# A minibinder against a bacterial Gcp-like domain

A phenylalanine on one of the target's helices is the landmark of this site, with side chains from two binder helices gathered around its ring. The target is a Gcp-like domain-containing protein from bacteria, and the binder is a 66-residue miniprotein.

Target sequence: MYLLIDNSPNDKIILYYCLDTDWIQSQYERDNRSLMEIVENLLLSINKKLPDLQGLAVVVGKGKFTATRIATTLVNTLSFALKIPVVAVDDFNPNLIKEIKASPVGQYVSAQYSAPANIGGVKQ

Starting binder sequence: DDEKRLEVRIFRLKLLLDRIIEFLERNDDIDDDEVFELFVRILQAFERGNFDKVVEVLEEFEEERA

Folding the sequences together gives this model.
């Protein structure tokens, strides 16, 4: 499955996921709990686990830098742990899977890279 | 036991992620280059299995900002 994290809104967290061909949106109220817990709650609610993730995406360039940094750090960490691709995007796009699959595993995203040249992560 | 190894790896990375996020929330004026450098240093330490070094990296960043 594929997951897009949008931590840019001030009052909510938006997760988009794709199990097969269609993207589904889920929204979560902000609190002091970690973004990672919210992601795991989503996966549990659809009977999935972190190893079921095949690729990741994160929204950058829209929200507060701190919120965006938390989201990019999370997807970079999961990309590292699970050895799956990750991309930064400026918004949801139904063709996102193609972008994710084109990204080499081991490339990471930054909070400031929402432009077309969003590849420039650190290699291990 | 490969399943258990993956579970341990994920658990350790979740603990690490919690520490990084807490740091970012306390230090919202840190620039993106510093955040990326912190991430790289932490992942390099984690890949070598050196969890004491991971804690040192976080403490060093906190000292620099205190």
């Amino acid at each position: 499955m594929y997951l897009l994290i949008d931590n840019s809104p001030n009052d909510k967290i938006i997760l988009y996921y794709c199990l097969d061909t269609d993207w589904i949106q889920s929204q979560y109220e902000r609190d002091n709990r970690s973004l990672m817990e919210i992601v795991e709650n989503l996966l549990l609610s659809i009977n999935k686990k972190l190893p079921d993730l095949q690729g990741l995406a994160v929204v950058v360039g829209k929200g507060k830098f701190t919120a965006t940094r938390i989201a990019t750090t999370l997807v970079n960490t999961l990309s590292f742990a699970l050895k799956i691709p990750v991309v930064a995007v400026d918004d949801f796009n139904p063709n996102l899977i193609k972008e994710i699959k084109a990204s080499p595993v081991g490339q990471y995203v930054s909070a400031q890279y929402s432009a077309p040249a969003n590849i420039g992560g650190v290699k291990q | 036991d490969d399943e258990k190894r993956l579970e341990v790896r994920i658990f350790r990375l979740k603990l690490l992620l919690d520490r990084i996020i807490e740091f970012l929330e306390r230090n919202d004026d840190i620039d993106d280059d510093e955040v990326f450098e912190l991430f790289v240093r932490i992942l390099q330490a984690f890949e070598r299995g050196n969890f004491d070094k991971v804690v040192e990296v976080l403490e060093e960043f906190e000292e620099e900002r205190a």

All structures here are computed, and every effect comes from comparing predicted interfaces, with nothing measured.

The landmark is target F80. Binder helix 1 runs along a mostly nonpolar stretch of the target, from P51 past A81, F80 and T77 to I70. A loop crosses beside target R69, and binder helix 2 returns past target Q112 and Y108 to F80. Each design makes one mutation in the parent, the best binder so far.

## Helix 2 and the surface from R69 to F80

The first design carries F36->G, and the predicted direction of binding is level. In the starting binder, F36 of helix 2 only grazes target Y108 and V109, and glycine keeps no steady contact. The ring apparently contributes little in this parent, which stays in place.

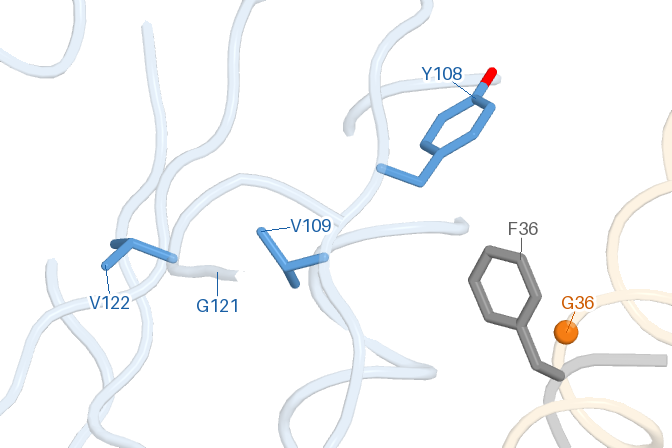
F36->G near target Y108 and V109, with the old side chain in gray, the new one in orange and target residues in blue. The close-ups each come from a single predicted structure, whose polar contacts are dashed; a bond that most other predictions lack is treated as absent in the text.

The V35->A variant probably binds about equally well, according to the prediction. V35, also on helix 2, rests against target R69, whereas the shorter alanine has no lasting contact. Binder D32 meanwhile picks up target A111. Either the valine contact is minor or the new one offsets it. The parent keeps valine.

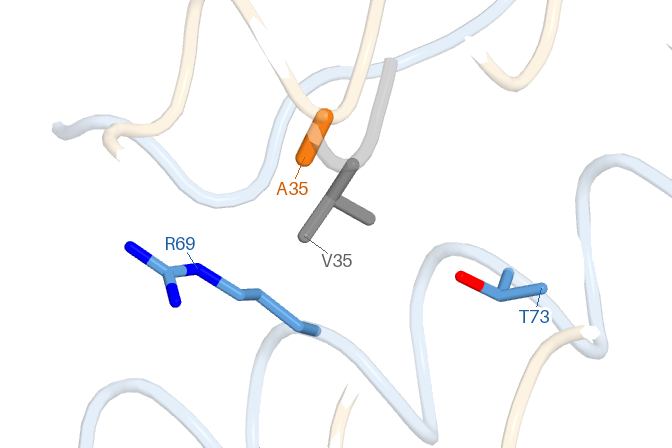
V35->A beside target R69 and T73.

The E47->I variant is predicted to bind worse. Farther along helix 2, E47 lies against target F80, which glutamate can do through the methylene groups beneath its charge. With isoleucine, the binder has no reliable modelled placement, so there are no new contacts to interpret. A greasier side chain is evidently not enough beside this ring, and E47 stays.

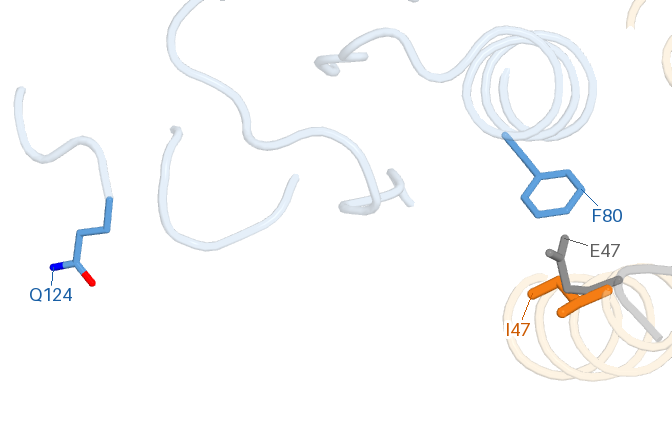
E47->I with target F80 and Q124.

Introduce F39->W and what you get is a predicted improvement in binding. F39, in the middle of helix 2, packs against target N76, T77 and Y108. Tryptophan keeps these partners, reaches F80 and forms a hydrogen bond to T77. Its larger indole ring offers both more surface and an NH donor, which plausibly suits a patch that mixes aromatic and polar residues. Elsewhere, binder D32 gains target A111, while binder R9 loses its hydrogen bonds to the backbone of F80 and A81. This design becomes the parent.

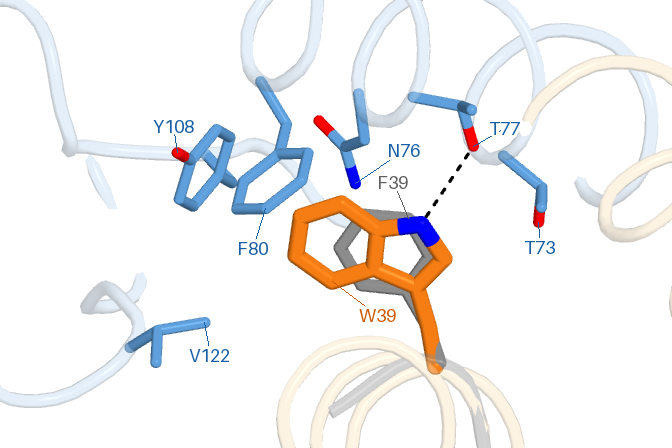
F39->W among target N76, T77, F80 and Y108.

If the binder acquires D32->Q, the complex is expected to be as stable as before. At the start of helix 2, D32 forms a salt bridge with target R69 and touches A111 and Q112. Neutral glutamine gives up the bridge and settles against target T72, S110 and A111, while binder F36 also reaches S110. The new packing may compensate for the lost charge pair. D32 is retained.

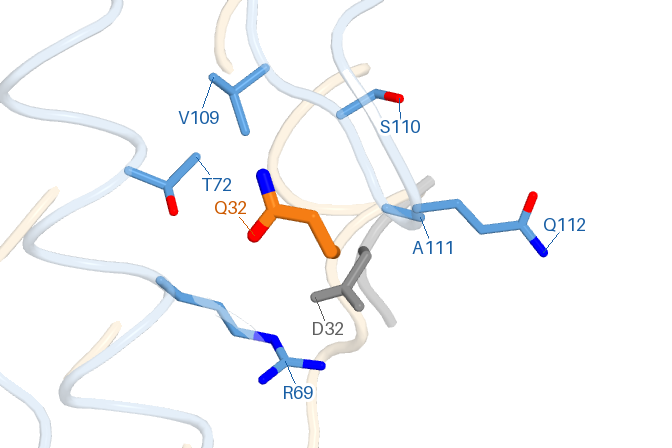
D32->Q with target R69, T72, S110, A111 and Q112.

## Helix 1 at I70

For I21->Y, predicted binding moves downward. I21 of helix 1 packs against target I70. Tyrosine keeps that contact and adds a hydrogen bond to the I70 backbone, and binder L17 and I30 gain packing on target T77 and R69, respectively. Earlier in the helix, however, binder I10 loses target P51 and binder L13 loses F80. The larger ring may shift the helix, so that a local gain is paid for several turns away. The parent keeps I21.

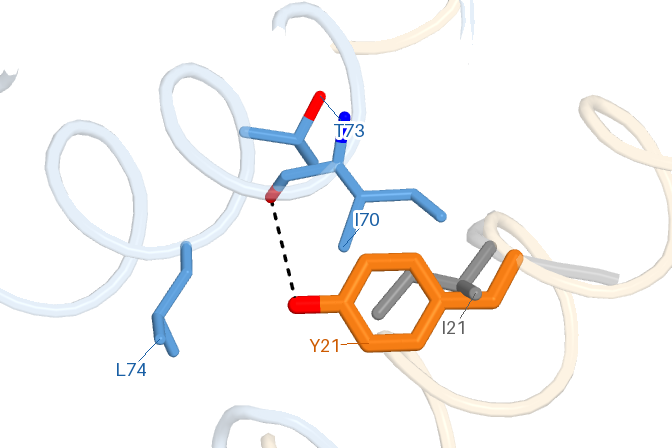
I21->Y next to target I70, T73 and L74.

## Helix 2 around F80 and Y108

The Q44->L variant probably binds worse, the model suggests. Neither glutamine nor leucine holds a steady target contact from this helix 2 position, although binder F46 loses its packing on target F80 in the variant. The effect may be indirect, and the contacts do not reveal how it arises. Q44 stays.

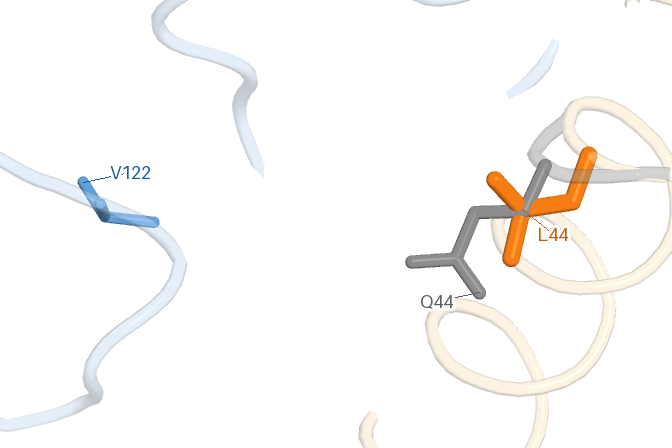
Q44->L near target V122.

The L43->Y variant binds worse in the prediction. L43 sits one turn beyond binder W39 and packs on target F80. Tyrosine touches both F80 and Y108, and binder F36 gains target I119, but W39 loses its hydrogen bond to target T77. A rigid ring here may crowd the tryptophan out of its preferred position. The parent keeps leucine.

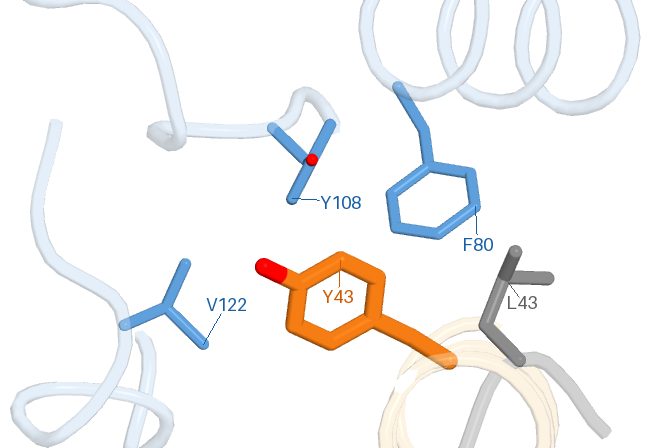
L43->Y with target F80 and Y108.

Introduce F36->V and the result is a large predicted decline in binding. In the current parent, binder F36 packs against target Y108. Valine loses this contact and merely brushes S110. Binder R9 regains its hydrogen bonds to the backbone of target F80 and A81, without rescuing the design.

Why was glycine tolerated here? It was tested before W39 arrived, when F36 hardly met the target, so the ring may matter more now. Valine's branching close to the backbone may also fit this helical position poorly. F36 is retained.

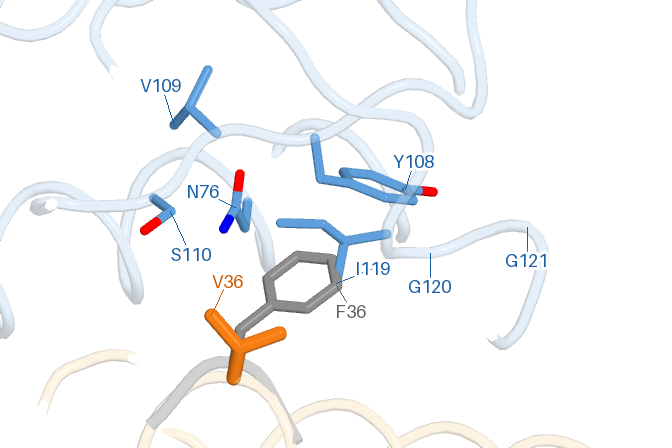
F36->V with target Y108, V109 and S110.

## Contacts at E40 and R69

Assuming the binder acquires K14->N, the modelled complex is far less stable. K14 of helix 1 lays its long chain against target M36 and forms a salt bridge with target E40. Asparagine manages a hydrogen bond to E40 but loses both the charge pairing and the packing. Length and positive charge probably both help, though this mutation cannot separate them. K14 stays.

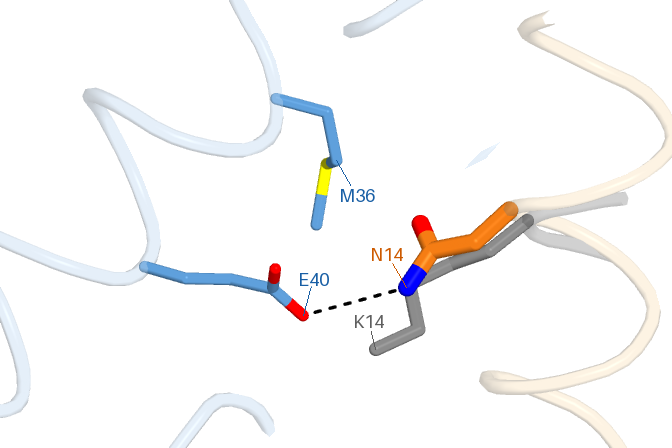
K14->N facing target M36 and E40.

With I30->Q, the predicted direction of binding is downward. This loop residue hydrogen-bonds to target R69 through its backbone, so glutamine preserves the bond. The only other change is that binder L6 gains packing on target L82. These contacts do not explain the decline. Isoleucine might help hold the loop in shape, and it remains in the parent.

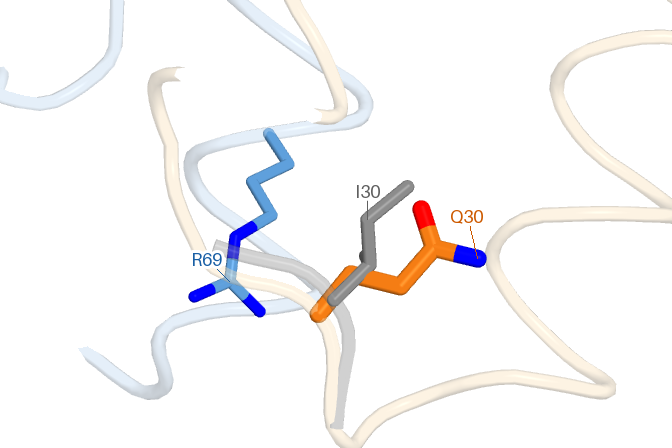
I30->Q beside target R69.

## The Y108 and F80 rings

The F36->R variant probably binds far worse, going by the prediction. Arginine still packs on target Y108, as phenylalanine does, but the wider interface rearranges. Binder D32 loses its salt bridge with target R69, binder L13 leaves F80, and binder L17 trades T73 for T77. Binder R9 recovers its bonds to the F80 and A81 backbone.

A new positive charge one turn from D32 could compete for that aspartate. Together with the valine result, this suggests that the W39 parent favors an uncharged ring against Y108. F36 is kept.

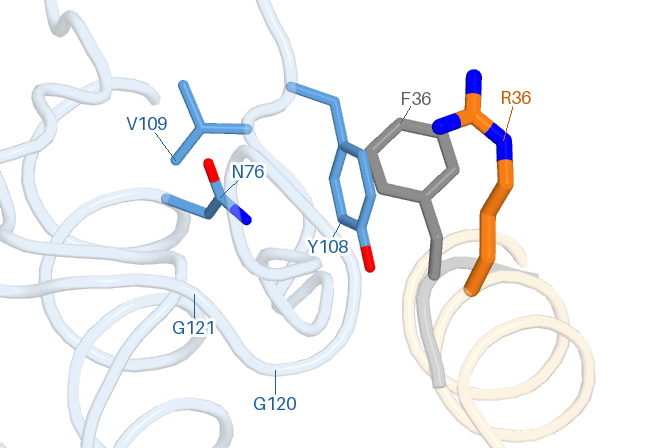
F36->R with target N76, Y108 and V109.

The F46->M variant is computed to bind worse. Both side chains pack on target F80 from helix 2. Binder E25, I30 and F36 gain contacts with target I70, R69 and S110, respectively, but W39 loses its hydrogen bond to target T77, as it did with L43->Y. Flexible methionine may brace the cluster around F80 less well than a flat ring does. The parent keeps F46.

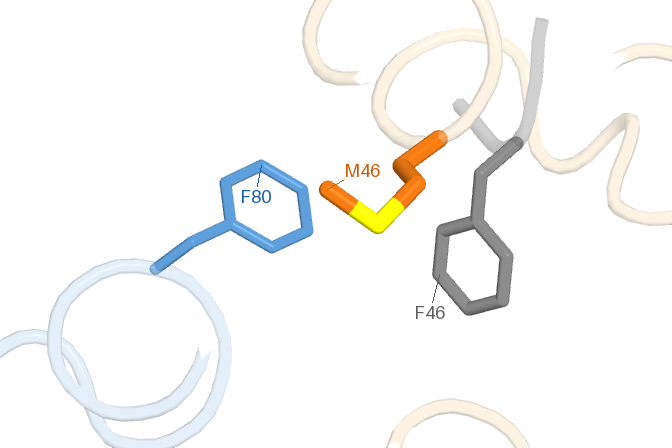
F46->M against target F80.

## Helix 1 beside R69 and I70

Introduce L24->I and you get an improvement in predicted binding. Near the end of helix 1, L24 touches target R69 and I70. Isoleucine keeps only R69, while neighboring binder E25 takes up the contact with I70. The two side chains have the same size and differ in where they branch, so the gain plausibly comes from shape, with the helix end seating more comfortably. This design becomes the parent, carrying W39 and I24.

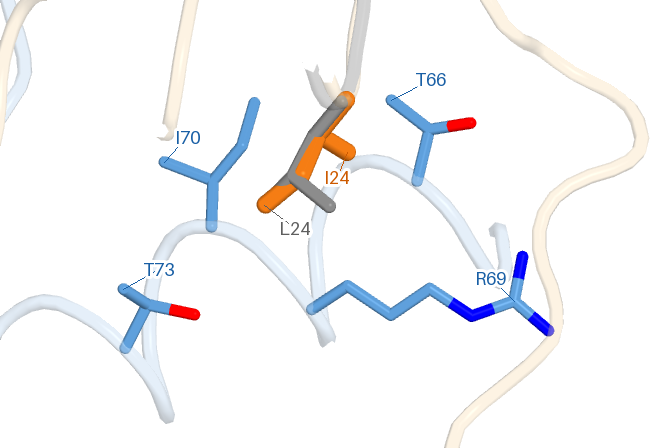
L24->I with target T66, R69, I70 and T73.

## The far end of helix 2

Should the binder acquire E47->R, the complex is predicted to be about as stable as before. Arginine lies against target F80 just as glutamate does. Binder R9 gains a hydrogen bond to the backbone of target A81, and binder L17 gains T77. Since reversing the charge is tolerated and isoleucine was not, a flexible chain with a polar tip may matter more than the sign of the charge. E47 stays.

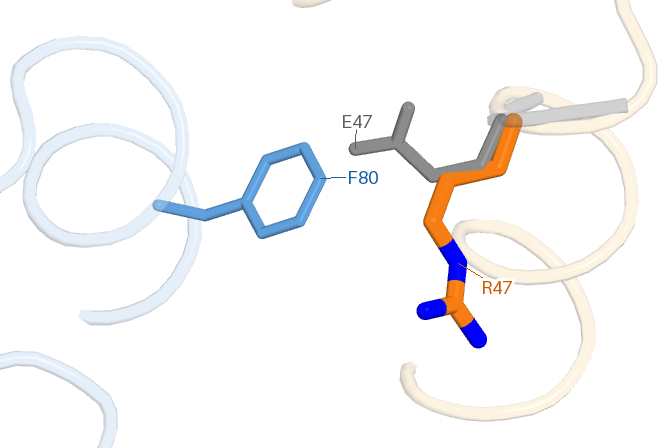
E47->R against target F80.

For L43->M, predicted binding moves upward. Methionine keeps leucine's contact with target F80 and extends to I119 in a target loop. Binder R9 packs on target A81 and hydrogen-bonds to the backbone of both F80 and A81, while binder K14 loses some packing against target E40.

The R9 bonds also appear in both F36->V and F36->R, so they are an unlikely explanation on their own. More plausibly, a slender, flexible chain can reach additional nonpolar surface without the crowding suspected for tyrosine. M43 joins W39 and I24 in the new parent.

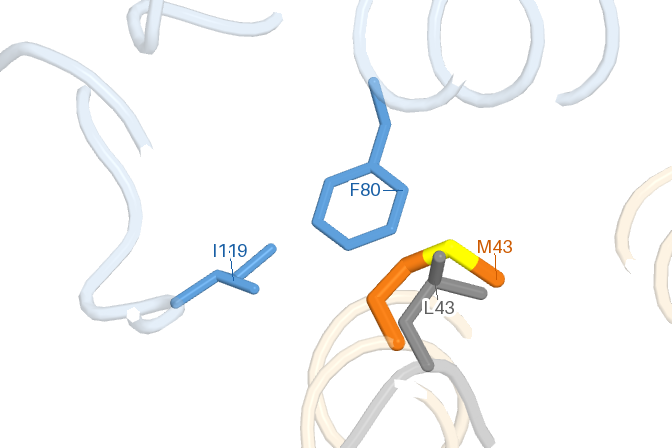
L43->M with target F80 and I119.

## The loop and the start of helix 2

The D31->T variant probably binds about equally well in the model. Aspartate and threonine both just skim target R69 from the binder's loop. Despite the nearby arginine, this negative charge seems to contribute little. The parent is unchanged.

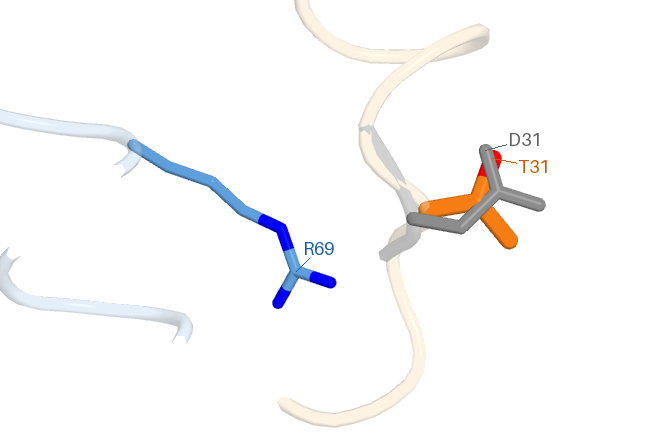
D31->T near target R69.

The D33->A variant is expected to bind about as well as the parent. D33, early in helix 2, makes only glancing contact with target Q112, and alanine has no steady partner. The position appears peripheral to the interface, and D33 is retained.

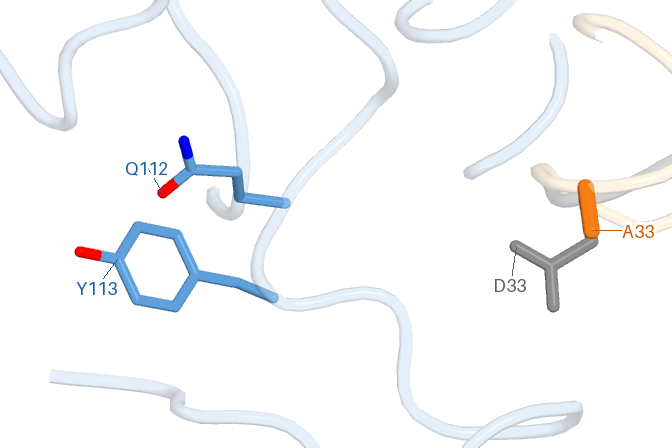
D33->A near target Q112 and Y113.

## The whole interface

The best design overall combines F39->W, L24->I and L43->M. It is predicted to bind far better than the starting binder, and its interface is modelled with confidence.

Final binder sequence: DDEKRLEVRIFRLKLLLDRIIEFIERNDDIDDDEVFELWVRIMQAFERGNFDKVVEVLEEFEEERA

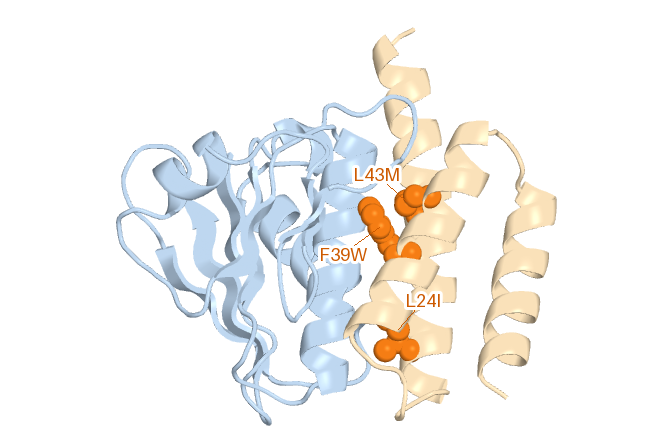
The final complex, with the target in pale blue, the binder in pale orange and the side chains that differ from the start as orange spheres.

The predictions favor a closely fitted cluster around target F80 and Y108. Tryptophan at binder position 39 spans both rings and hydrogen-bonds to target T77. Flexible methionine at 43 links F80 to I119, with phenylalanine preferred at 46 and, alongside W39, at 36. Position 47 accepts a long side chain of either charge. Glutamine is worth keeping at 44, where the final model shows a hydrogen bond to the backbone of target N118.

On helix 1, the predictions favor lysine at 14 to pair with target E40, and isoleucine at 21 and 24 against target I70 and R69. They also prefer isoleucine to glutamine at loop position 30. Binder positions 31, 32, 33 and 35 each tolerate the substitution tried.

The changes to avoid, on these predictions, are above all asparagine at 14 and valine or arginine at 36, followed by tyrosine at 21 or 43, leucine at 44, methionine at 46 and isoleucine at 47. In these models, an added contact is a poor bargain when it comes with the loss of W39's bond to target T77 or of the packing around F80.